Researcher: The target is the DNA-directed RNA polymerase sigma-70 factor from Micromonosporaceae, possibly a single domain: MGPPEKRDEDWFTGVYAASYEHVVRYGQRRLADDGAAAELAQEVFVIAWRRRREVPDRSLPWLYGVARRLLANRWRARKAAPDVLPMTDAGLLQEPGVCGADATVGVADLQAALATLTDLDQEILRLVGWEELTVAEAAQVLGCTRTTAAVRLHRARRRLNDAMSHRSESPVQQPVLARPRKVM
The starting design is a 70-residue minibinder: MSRLERLKWSYRTAQEFLEISQRKLHELEKQARNGDGSDFDEEEYEFRKLAIPINKRLIDELREEIKEEE

Predicted starting complex, target first:
Amino acid sequence: MGPPEKRDEDWFTGVYAASYEHVVRYGQRRLADDGAAAELAQEVFVIAWRRRREVPDRSLPWLYGVARRLLANRWRARKAAPDVLPMTDAGLLQEPGVCGADATVGVADLQAALATLTDLDQEILRLVGWEELTVAEAAQVLGCTRTTAAVRLHRARRRLNDAMSHRSESPVQQPVLARPRKVM
Amino acid sequence: MSRLERLKWSYRTAQEFLEISQRKLHELEKQARNGDGSDFDEEEYEFRKLAIPINKRLIDELREEIKEEE
């Protein structure tokens, strides 16, 4: 609501200092390389400076939206990064208060189930779960309405739950060591 | 992740961010000397001039916090 004319150096210093780590972490969670995440983040802030009159008062979801578009361009240009969705050690190895009783196999099973979902389903789960955005904020990042984001989140959670249930029901039927790891 | 490990990660990534900004500023300064100026990206130049001292200050603050945690 505030007027955009005061988007000067002091405003930018505040936004940058408050947000740079979040944007780098967003990139790190989706890329395999801290250097690539830093490169993504600096591109985000160049754009934020250029378009400073357009940045909402709640800047972080807008910054994530820029990062998401830049990642989409990067993925289109790459051919050989198929086995990378590395959670940092801090990503899902969580705070002790969030582990489930079934989490003895934990992070690997969750990541494998997540990988079976569409990119968009994965992203809305990450935005809410990792970046801790509200549904409205996630909608802003994704460029959709709040209602669309809510429907998509509900569907993504159901699909994730189904994928986790399939893995739980069939661990004996799929010998892990015998599975070919190469793409056919 | 411990607070110390998070501070060290933030320090390392802030250093990488600074290096990128310095490299891009250097390239812009070369363009200004060698080019006709019509392709010169004044907005990115202003950003790099602004961002570099901010990054340096954040790196210094992180270094001090790391010292306090060690």
How does it sit?

Modeller: Every structure and outcome here is computed, not measured. Two binder helices lie against the target's helices. The first places Trp9 by target Val24, and Phe17 by target Tyr16, Ala41 and Gln42. The second brings Phe47 and Leu50 against target Phe12 and Trp49. Binder Asp41 and Glu44 form salt bridges with target Arg50.

Researcher: Taking the starting design as the parent sequence, what does E16S+R48K do to complex formation?

Modeller: It is predicted to be disfavoured. Binder Glu16 hydrogen-bonds to the backbone of target Gly35, and Arg48 to target Gln42. The shorter replacements may not reach, but the variant cannot be placed reliably, and neither substitution can be singled out.

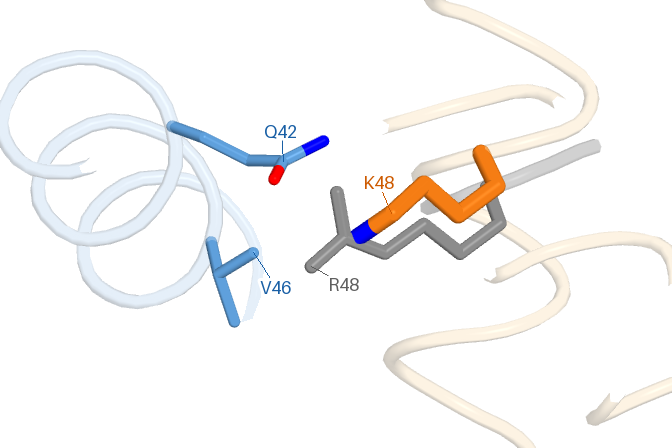
R48K by target Gln42 and Val46, with the old side chain gray, the new one orange and target residues blue. Dashes in these pictures mark polar contacts in a single prediction; the description keeps to bonds found in a majority of the models.

Researcher: Weaker or stronger with D36G?

Modeller: Neither, by prediction. This binder loop position makes no lasting target contact as aspartate or glycine, so the parent stays.

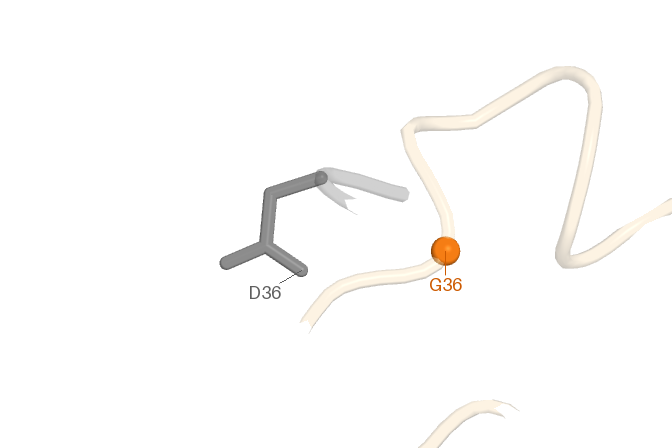
D36G, with the old binder laid onto the new pose and no target residue close enough to draw.

Researcher: Gain, loss or no change from E43R?

Modeller: A large predicted loss. Binder Glu43, in the second helix, rests against target Arg50, and with arginine no dependable arrangement emerges. A bulky, positive guanidinium group may fit poorly beside another.

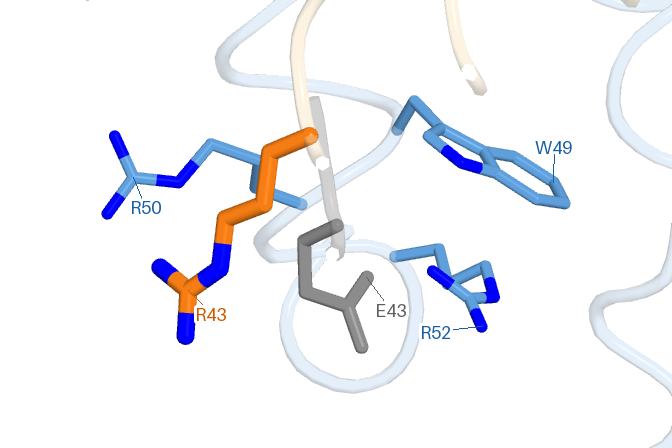
E43R near target Trp49, Arg50 and Arg52.

Researcher: Could E16M give a tighter hold?

Modeller: Yes, a tighter hold is expected. The hydrogen bond to target Gly35 gives way to methionine lying against target Asp34. A flexible, uncharged side chain plausibly suits this acidic neighbour better than glutamate. This becomes the parent sequence.

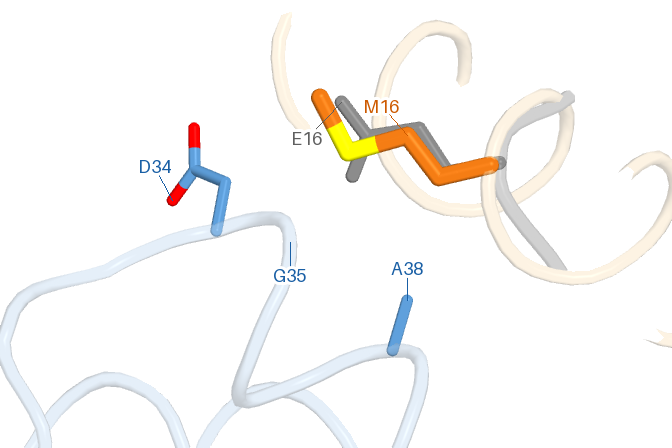
E16M near target Asp34, Gly35 and Ala38.

Researcher: Does E44D+L50E outperform that parent?

Modeller: No, it is predicted to underperform badly. In the parent, Glu44 pairs with target Arg50, and Leu50 nestles against target Glu9, Phe12 and Trp49. The variant has no trustworthy placement. Shortening one acid could strain the salt bridge, while adding another puts charge against aromatic rings and a glutamate. Either could be responsible.

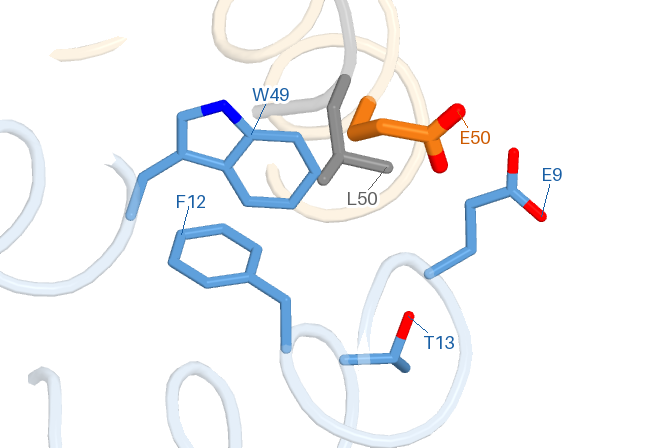
L50E near target Glu9, Phe12, Thr13 and Trp49.

Researcher: Would P53K make the binder better?

Modeller: Probably, yes, and it carries forward. Neither residue touches the target steadily, but proline disrupts helices, so lysine may regularize the second helix. Elsewhere, binder Phe17 gains contact with target Val24 and Ala38, while Trp9 and Arg12 lose polar links to target Asp34.

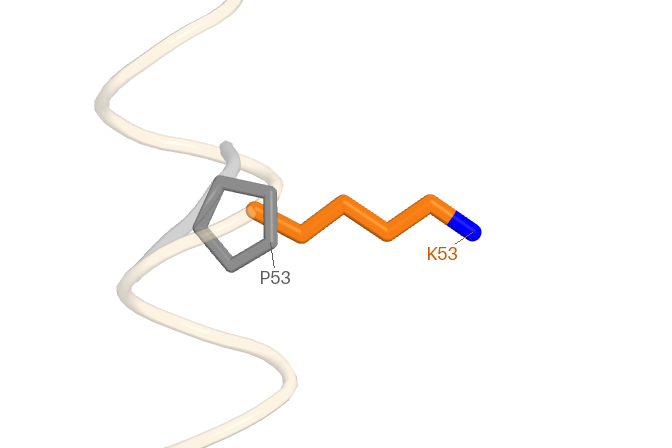
P53K, with no target residue close enough to draw.

Researcher: What does S10L+T13I do to complex formation?

Modeller: It is predicted to be favoured, giving a new parent. Binder Ser10's hydrogen bonds to target Tyr20 and Glu21 give way to leucine lying against both. Ile13 keeps threonine's contact with target Val24, though not with Tyr20. More nonpolar surface probably suits this patch, but the credit belongs to the pair.

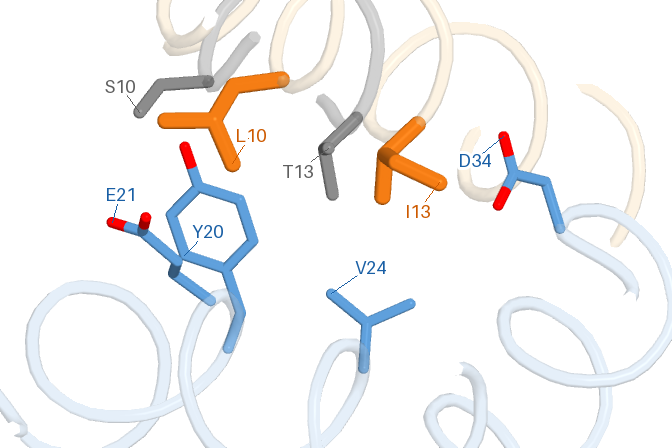
S10L+T13I near target Tyr20, Glu21, Val24 and Asp34.

Researcher: Weaker or stronger with M16F+F17R?

Modeller: Much weaker, as modelled. Binder Phe16 only grazes target Asp34 and Ala38, which methionine covers. Arg17 reaches target Tyr16, Tyr20 and Gln42 but gives up phenylalanine's contacts with Val24, Ala38 and Ala41. Charge in that nonpolar hollow looks costly, though the two effects cannot be separated.

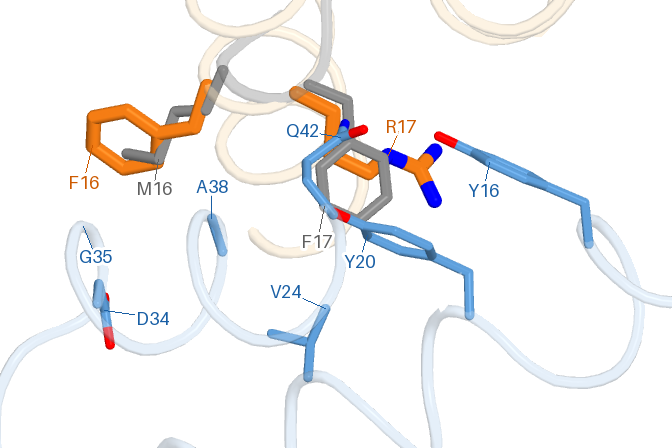
M16F+F17R near target Tyr16, Tyr20, Val24, Asp34, Ala38 and Gln42.

Researcher: Gain, loss or no change from I54N?

Modeller: A predicted loss. Like isoleucine, binder Asn54 sits against target Thr13 and Tyr16, and it adds a hydrogen bond to Thr13. That apparently fails to repay the loss of nonpolar surface.

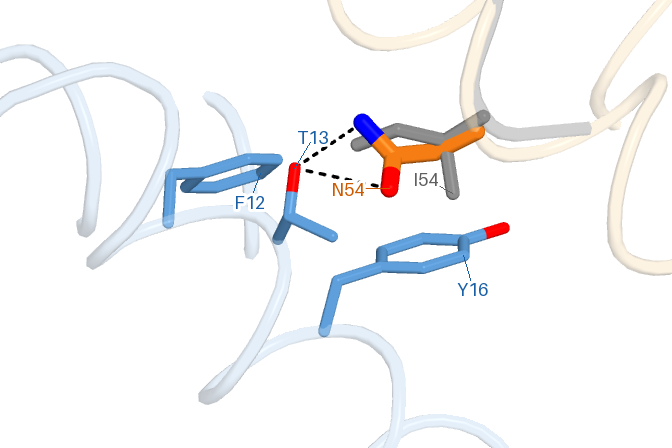
I54N near target Phe12, Thr13 and Tyr16.

Researcher: Could A51S tighten the hold?

Modeller: No, the predicted hold stays similar, so the parent stands. Binder Ala51 just brushes target Tyr16 and Gln42. Serine hydrogen-bonds to Gln42, perhaps only replacing bonds to water.

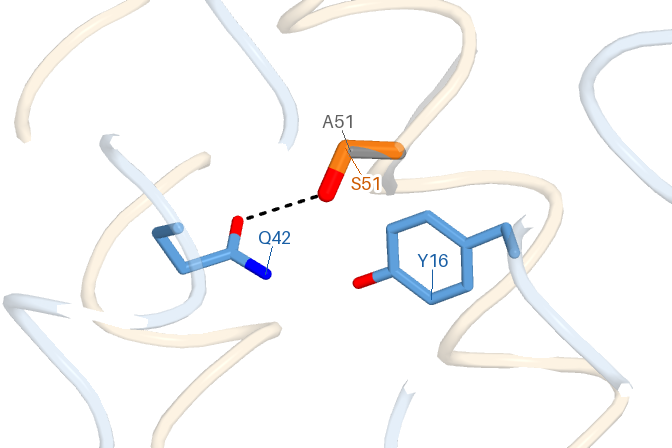
A51S near target Tyr16 and Gln42.

Researcher: Does L50H outperform the parent?

Modeller: No, it falls far behind in prediction. Histidine meets the same target residues as leucine, Glu9, Phe12 and Trp49, so the contacts alone don't explain it. As with glutamate earlier, a polar group may suit this aromatic patch poorly.

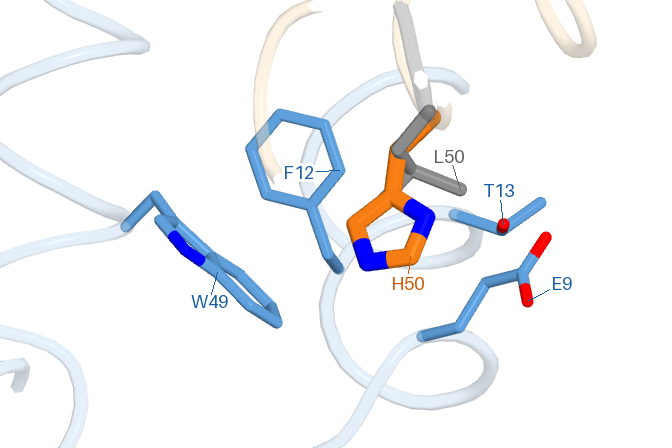
L50H near target Glu9, Phe12, Thr13 and Trp49.

Researcher: Would L10F make the binder better?

Modeller: Probably not; it looks far worse. Phenylalanine keeps leucine's contact with target Glu21 but loses Tyr20, and binder Phe17 slips off target Ala38. The ring may be the wrong shape here, unsettling the first helix.

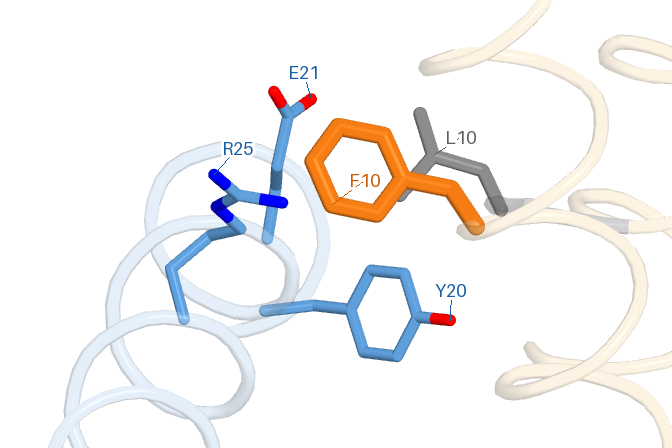
L10F near target Tyr20, Glu21 and Arg25.

Researcher: What does L58W do to complex formation?

Modeller: It is predicted to be disfavoured. Tryptophan keeps leucine's contacts with target Tyr16 and Tyr20 and adds Ala17, but binder Asn55 no longer lies against Tyr16. The extra bulk may displace its neighbour.

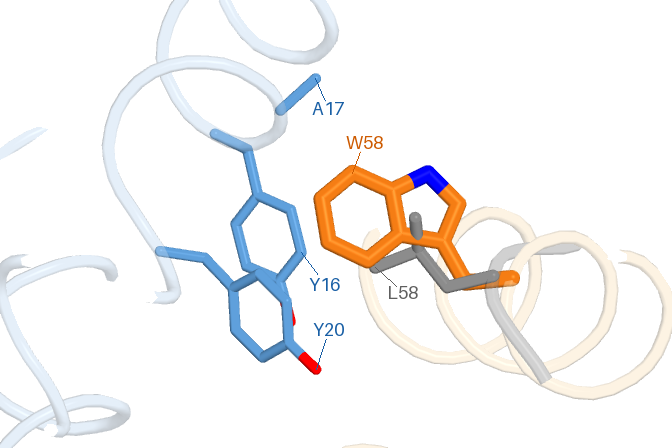
L58W near target Tyr16, Ala17 and Tyr20.

Researcher: Weaker or stronger with D41G+E43R?

Modeller: Much weaker, by prediction. Glycine removes binder Asp41's salt bridge to target Arg50. In this parent, Glu43 hydrogen-bonds to target Trp49 and pairs with Arg52, whereas arginine only skims Trp49 and Arg50. Binder Glu44 loses its bridge too. E43R fares badly alone on the starting design, so it may account for much of this.

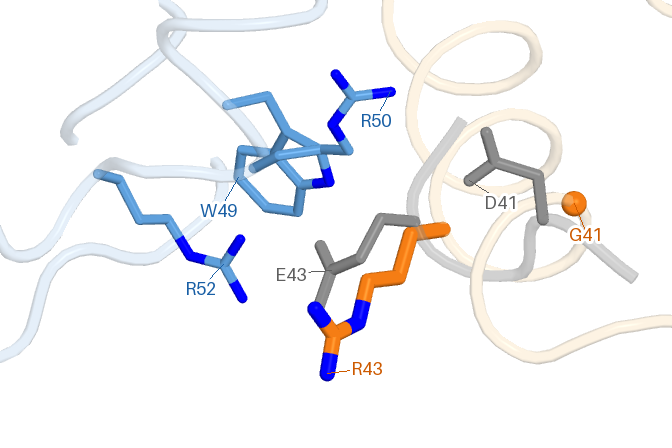
D41G+E43R near target Trp49, Arg50 and Arg52.

Researcher: Gain, loss or no change from D41W?

Modeller: No predicted change, and the parent stays. Tryptophan finds no steady partner, and the bridges to target Arg50 and Arg52 disappear. Binder Phe40 and Glu43 settle against Arg50 instead, which may compensate.

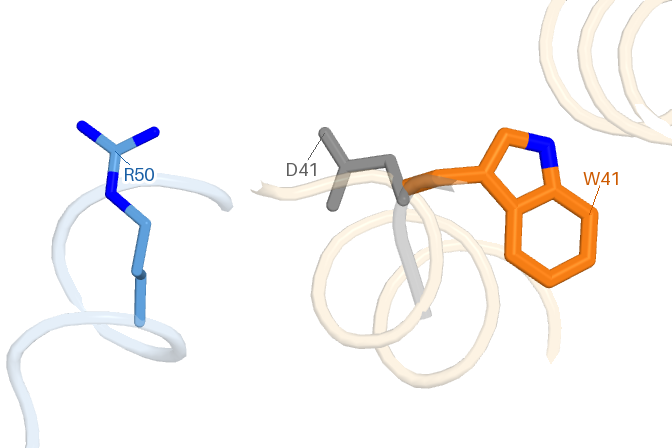
D41W near target Arg50.

Researcher: Could L10I+I20V tighten the hold?

Modeller: No, a much looser hold is expected. Binder Ile10 keeps target Glu21 but loses Tyr20. Val20 keeps target Gln42 but loses isoleucine's reach to Ala38 and Glu39. Binder Met16 and Phe17 also leave Ala38. Shape seems to matter as well as hydrophobicity, though neither substitution is isolated.

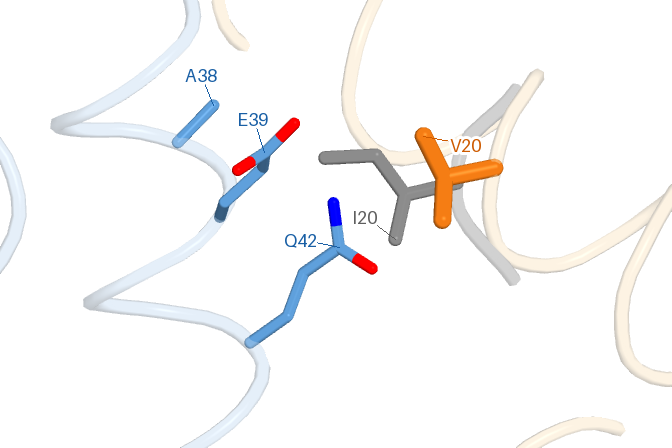
I20V near target Ala38, Glu39 and Gln42.

Researcher: Does E43K outperform the parent?

Modeller: No, predicted performance is on par. Lysine gives up glutamate's bonds to target Trp49 and Arg52, resting on Arg50 with its charge near Arg52. A new hydrogen bond from binder Glu46 to target Trp49 may compensate. Positive charge alone therefore seems not to explain arginine's result.

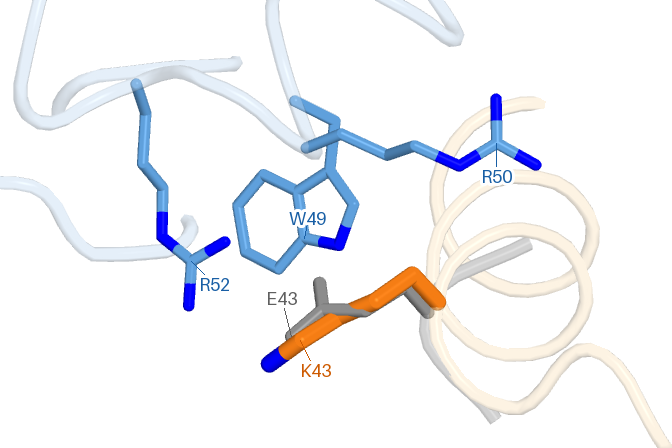
E43K near target Trp49, Arg50 and Arg52.

Researcher: Which design is best overall?

Modeller: The one carrying S10L+T13I+E16M+P53K, predicted to be far better than the start, with a confidently modelled interface. Its sequence is: MSRLERLKWLYRIAQMFLEISQRKLHELEKQARNGDGSDFDEEEYEFRKLAIKINKRLIDELREEIKEEE

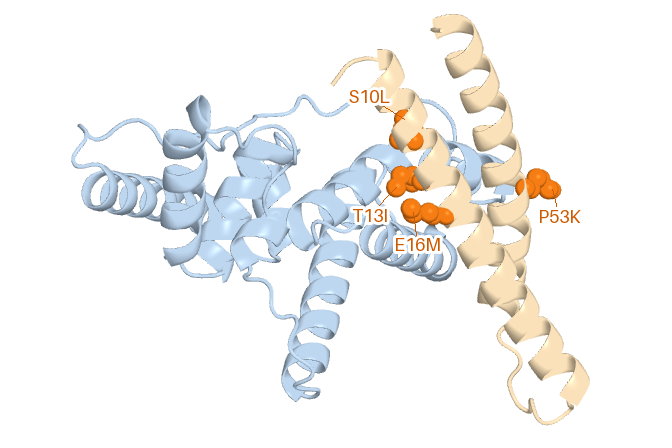
The whole final complex, target pale blue and binder pale orange, with side chains that differ from the start as orange spheres.

Researcher: What does this target want from a binder?

Modeller: The predictions favour well-fitted nonpolar side chains along both helices. On the first, binder Leu10 and Ile13 cover target Tyr20 and Val24, flexible Met16 lies by target Asp34, Phe17 fills the hollow around target Val24, Ala38 and Ala41, and Ile20 reaches target Ala38 and Glu39. On the second, Phe47 and Leu50 meet target Phe12 and Trp49, while Ile54 and Leu58 flank target Tyr16. That helix does better with lysine than proline at 53.

Binder acids at 41, 43 and 44 complement target Arg50 and Arg52, though Asp41 and Glu43 each appear replaceable. The predictions argue against arginine at 43, polar residues at 50 and 54, and large rings at 10 and 58, and they do not favour trading a snug nonpolar contact for an extra hydrogen bond.